Student: The target is the probable L-asparaginase (ansA) of Deinococcus radiodurans: MPASLPRLALIHTGGTIASRPSPDGRGLTPQTPPALPGLEGVQVSEHQPFNLPSPHVTPAHMQQLAHLIEQLAGGHDAVVVTHGTDTLEETAFFLHLCLPAGLPVVLTGSMRHAEEVSWDGPGNLLDAAQVALCPQTAGRGPLVVFGGDIFDARTVTKVHTSAVDAFGGYPGPIGRIDRTAAGPQVHYFARPEPRPTFRPVTLERRVEILYAYAGWQGEGYAGALERADGLVIAALGTGNLPPELLPLIAATDKPVVLATRTHAGPILPVYGYAGGGATLVEAGAIPASFLNAHKARLLLLVLLNLGASREDIRRVFTQGVF

The starting design is an 80-residue minibinder: SKVTITLRVDSPEEARKIAWEIIFLAYKYGAEVEFYLRNGKVTFWIRVNDPEEAERIAEEIKKLAEELGLKVEVEVREKE

What is the site like?

Tutor: Much of it is loop, including target P100, the stretch from P194 to R199, and V321 near the chain's end. Target helices add nonpolar L303, L306 and V316 and charged D312 and R315. Every structure and change in binding described here is computed, not measured. Each candidate is compared with the template, the best design so far.

Student: The start has no reliable pose, so there are no old contacts to consult. What does A19L+V33I+L37I+T43V do to the binder?

Tutor: By the model it is more likely to bind, and this candidate becomes the template. I33, on the binder's second strand, rests against target P196 and forms a backbone-to-backbone hydrogen bond with T197. L19, on the first helix, grazes target L306, while I37 and V43 make no lasting contact. The replacements may firm up the binder's fold, but none can be credited alone.

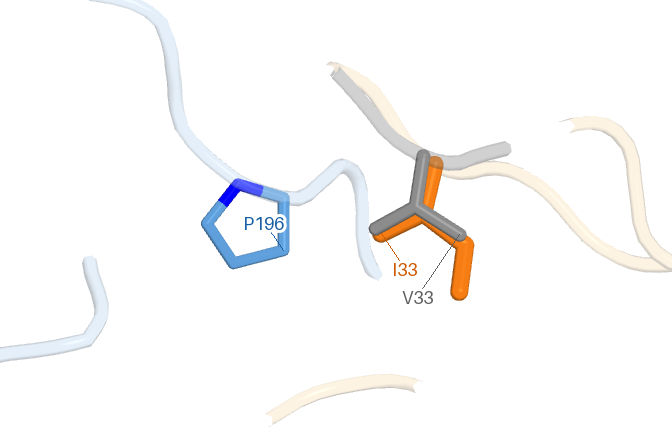
Binder V33I beside target P196, with the old side chain gray, the new one orange and the target blue. Throughout, dashed lines are the polar contacts of just the one model drawn; the text goes by what most predictions agree on, which may be fewer bonds.

Student: On the binder's first helix, W20 lies against target F198, L303, L306, A308, D312 and V316, E21 forms a salt bridge with R315, and Y27 meets V321. Binder A31, in a loop, brushes P194 and R195. What about W20F+E21W+Y27L+A31W?

Tutor: That candidate is predicted to be less likely to bind, so the template stays. No dependable pose emerges. Shrinking two aromatic residues and removing the salt bridge could each contribute, as could the bulk added at 31.

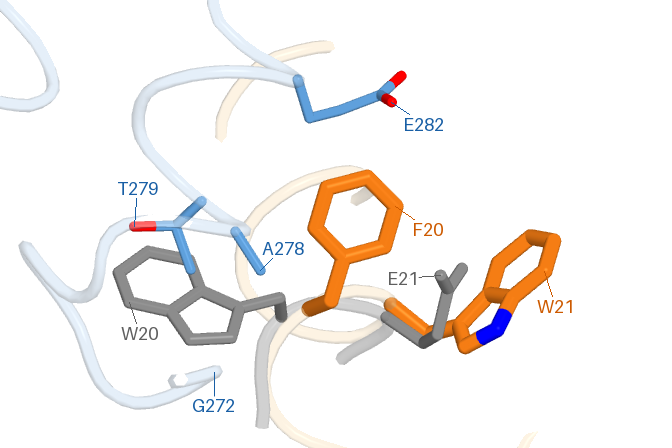
Binder W20F+E21W, with the earlier binder overlaid on the new pose and target G272, A278, T279 and E282 drawn.

Student: Binder I33 contacts target P196 and T197, and E34 pairs with the charge of R199. R8 and E73 have no regular target partner. How does R8K+I33V+E34Q+E73T fare?

Tutor: The model finds it more likely to bind, making it the template. V33 keeps both the packing and the backbone bond, so isoleucine's extra carbon seems unnecessary. Q34 hydrogen-bonds to target R199 and also leans on P100. A neutral amide may sit more comfortably beside proline than a carboxylate does, though that replacement is not isolated.

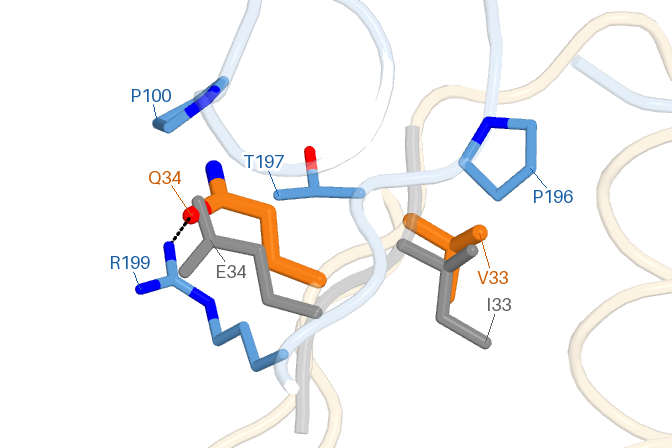
Binder I33V+E34Q with target P100, P196, T197 and R199.

Student: And W20Y+E32W? Binder W20 still occupies the patch around target F198, L303 and L306, while E32 skims P100, A101, P194 and R195.

Tutor: Binding becomes far less likely in the prediction, and the template is kept. The binder has no trustworthy placement. Tyrosine covers less area and brings a hydroxyl to a largely greasy patch, while tryptophan at 32 may crowd the target's loops. Either could be responsible.

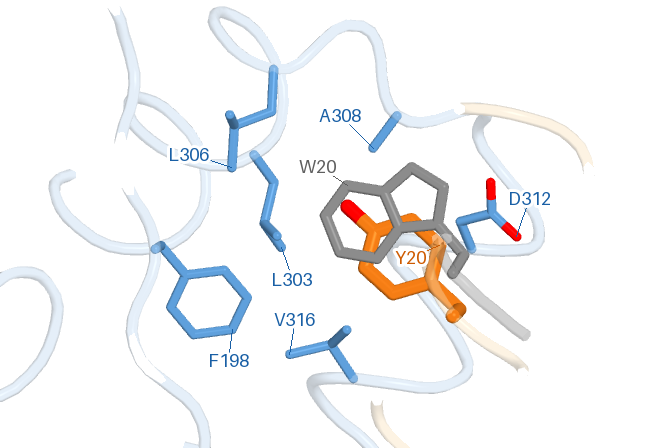
Binder W20Y among target F198, L303, L306, A308, D312 and V316.

Student: Binder Y27 touches target V321 and hydrogen-bonds to the backbone of Q319. A31 just reaches P194, and L7 and K71 have no stable target contact. What happens with L7F+Y27W+A31V+K71E?

Tutor: This one is more likely to bind, by the model, and takes over as template. W27 gives up the hydrogen bond but spreads across target R195, P196, G320 and V321. V31 still only grazes P194, and F7 and E71 do not engage the target. The broad indole ring bridging two target loops is a plausible reason, although the other replacements may contribute.

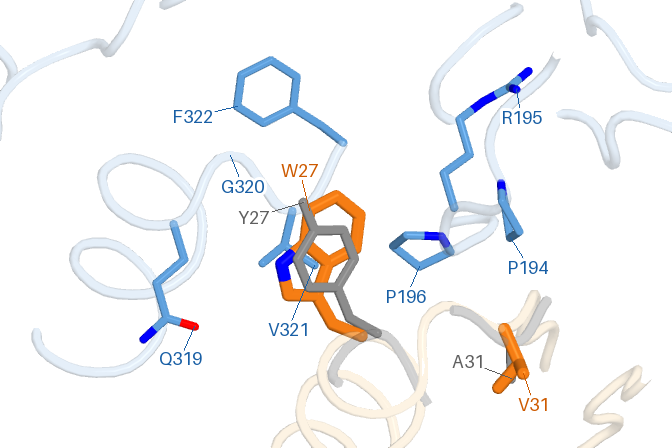
Binder Y27W+A31V with target P194, R195, P196 and Q319 through F322.

Student: K28, on the binder's first helix, has no consistent target contact. What does K28R do?

Tutor: The predicted likelihood of binding is about the same, and the template keeps K28. R28 comes near target R315, another positive charge, which offers no obvious benefit and apparently costs little.

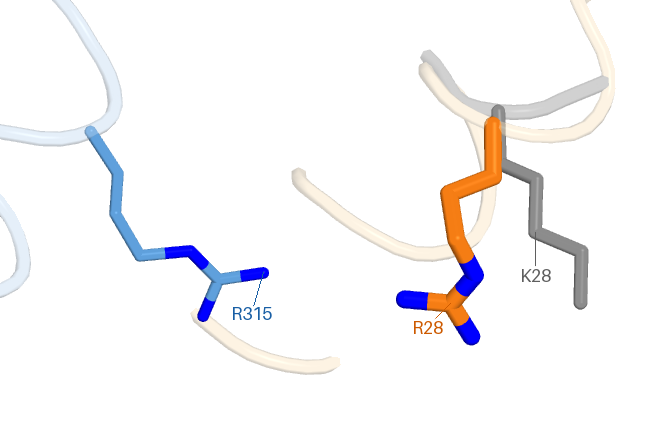
Binder K28R with target R315.

Student: Binder loop residues G30 and V31 both lightly touch target P194. How about G30N+V31A?

Tutor: The model makes it far less likely to bind, so it is set aside. No pose is reliable enough to show new contacts. Glycine permits unusual backbone angles, and losing it might disturb the turn, but those faint contacts do not explain so large a drop.

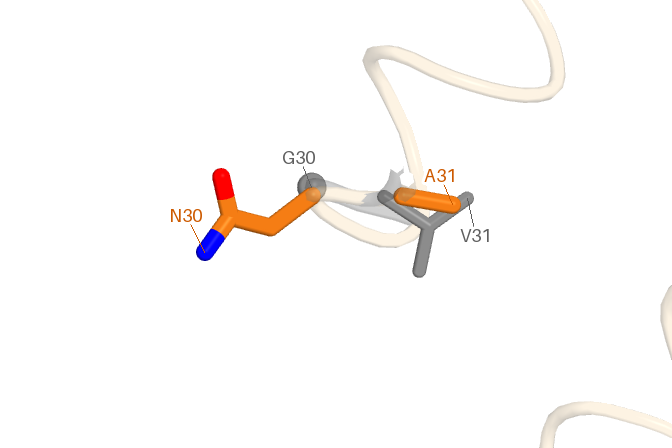
Binder G30N+V31A, with the earlier binder overlaid on the new pose.

Student: Binder F24 sits against target D312, R315, V316 and V321, and I37 brushes V201. What comes of F24Y+I37F?

Tutor: A candidate far less likely to bind, according to the model, with no settled pose. The template stands. The added hydroxyl at 24 may lack room or a hydrogen-bond partner, or the ring at 37 may disrupt nearby packing.

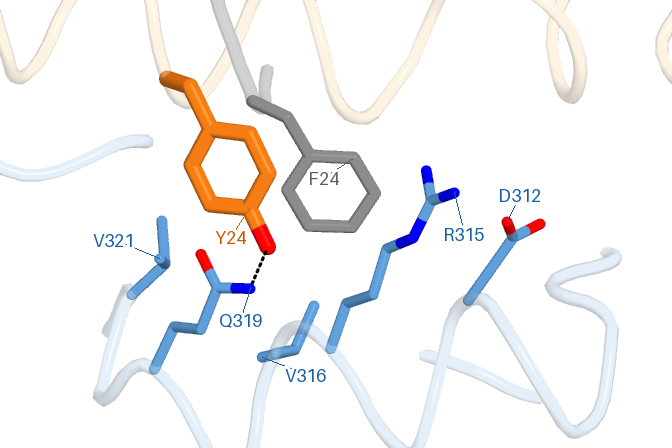
Binder F24Y with target D312, R315, V316, Q319 and V321.

Student: Binder F35 nestles against target F198 and L306 and makes a backbone hydrogen bond with R199. V31 grazes P194. What about V31A+F35M?

Tutor: Predicted binding is far less likely, and the template is unchanged. A31 still grazes P194. M35 retains the hydrogen bond but loses the packing. Elsewhere, binder F24 loses target D312 and W27 loses P196 and G320, although binder R16 gains a hydrogen bond to the backbone of L306. A rigid ring at 35 may help seat the whole interface in a way flexible methionine cannot.

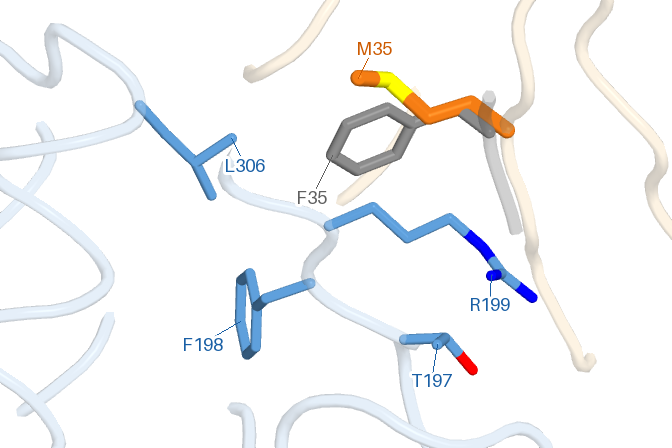
Binder F35M with target T197, F198, R199 and L306.

Student: What does V31A do alone, starting from that same light contact with target P194?

Tutor: It is more likely to bind by the model, and becomes the template. A31 touches P194 just as lightly, so the contacts do not explain the gain. The result does point to F35M as the harmful replacement in the previous pair.

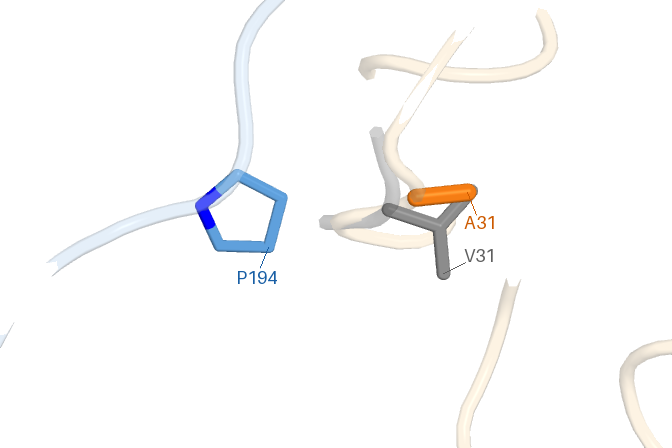
Binder V31A beside target P194.

Student: Then F24E, at the binder ring that meets target D312, R315, V316 and V321?

Tutor: By the model it is far less likely to bind, so F24 stays. No convincing pose remains. Glutamate could in principle pair with R315, but it removes the nonpolar cover from two valines and puts negative charge near D312. This position appears to need hydrophobic packing despite its charged neighbors.

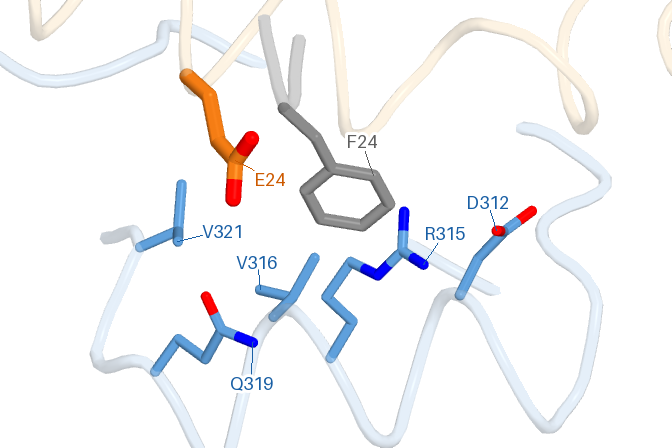
Binder F24E with target D312, R315, V316, Q319 and V321.

Student: Binder K28 still lacks a regular target partner, and G30 skims P194. How does K28R+G30N compare?

Tutor: It is about as likely to bind as the template in the prediction, and is not adopted. N30 settles against target P194, R28 finds no lasting contact, and binder E21 is no longer near the like charge of D312. So glycine at 30 is not essential. This candidate differs from the G30N+V31A candidate only by K28R, and the contacts do not explain the gap between them.

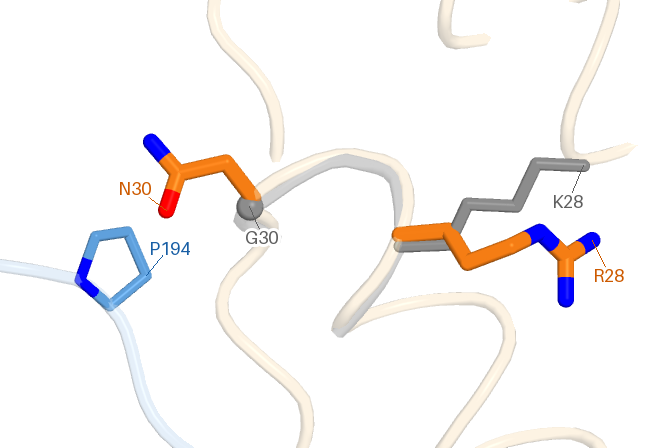
Binder K28R+G30N with target P194.

Student: Binder W20 now contacts target F198, L303, L306, A308 and D312, F24 meets D312, R315, V316 and V321, and W27 covers P196, G320 and V321. What about W20Q+F24W+W27M?

Tutor: The model rates it far less likely to bind and cannot place it with confidence. The template holds. Polar glutamine and slender methionine probably cover less of the nonpolar surface, and tryptophan may be too large at 24, but their effects cannot be separated.

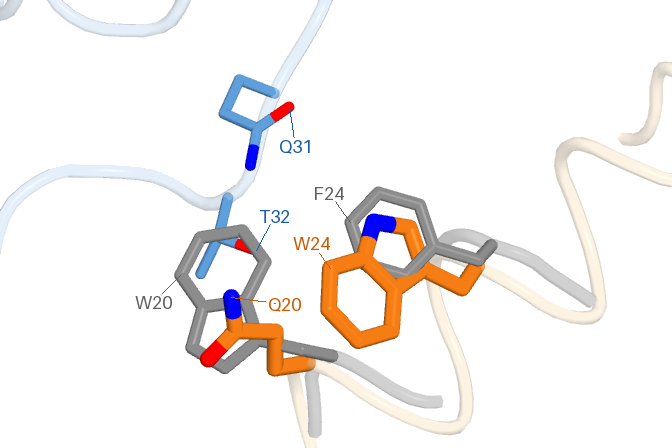
Binder W20Q+F24W, with the earlier binder overlaid on the new pose and target Q31 and T32 drawn.

Student: Binder T6, K17 and R77 make no sustained target contact. What does T6I+K17R+R77E do?

Tutor: It is less likely to bind, by the model, and is not kept. The new side chains do not engage the target either. Binder E21 moves away from target D312 but loses its salt bridge with R315, and I23 loses F198. Meanwhile binder R16, E32 and F35 gain packing with target G307, P194 and R199, respectively. The effect seems indirect, perhaps a shift in how the binder sits.

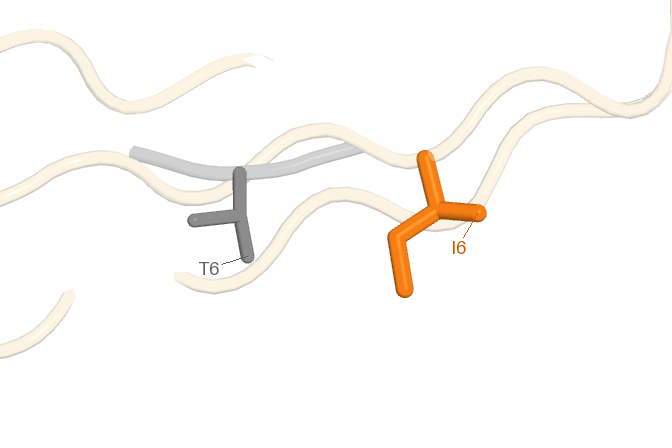
Binder T6I, with the earlier binder overlaid on the new pose.

Student: Which design is best overall?

Tutor: The template produced by V31A alone. It is predicted to be far more likely to bind than the start, with moderate confidence in its interface. It carries L7F+R8K+A19L+Y27W+E34Q+L37I+T43V+K71E+E73T, with positions 31 and 33 back at their original residues: SKVTITFKVDSPEEARKILWEIIFLAWKYGAEVQFYIRNGKVVFWIRVNDPEEAERIAEEIKKLAEELGLEVTVEVREKE

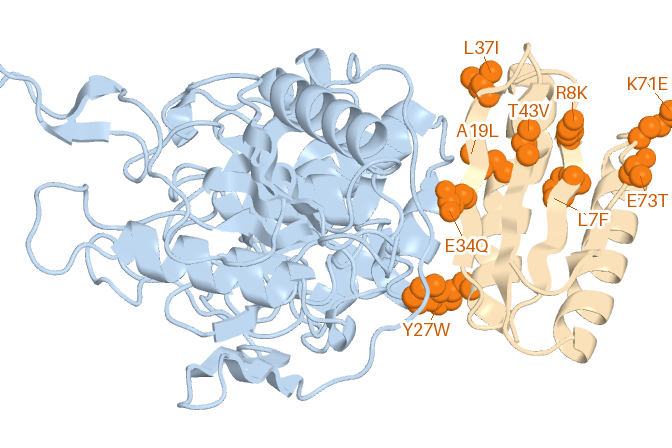
The final complex, with the target pale blue, the binder pale orange and side chains that differ from the start as orange spheres.

Student: What does this target want from a binder?

Tutor: The predictions favor a hydrophobic helix face beside a hydrogen-bonding strand. On the binder's helix, broad W20 covers the patch around target F198, L303 and L306, I23 meets P196 and F198, F24 lays a plain ring against V316 and V321, and W27 spans P196 and V321. Acidic E21 pairs with target R315, though it lies near D312.

On the binder's strand, valine or isoleucine at 33 rests on target P196 while its backbone bonds to T197. Q34 offers R199 a polar partner, and aromatic F35 covers F198 and L306. In the preceding loop, alanine is favored over valine at 31.

The clearest things to avoid are glutamate at 24 and methionine at 35. Smaller residues at 20 and larger rings at 24 are also disfavored, although that evidence comes only from combined replacements.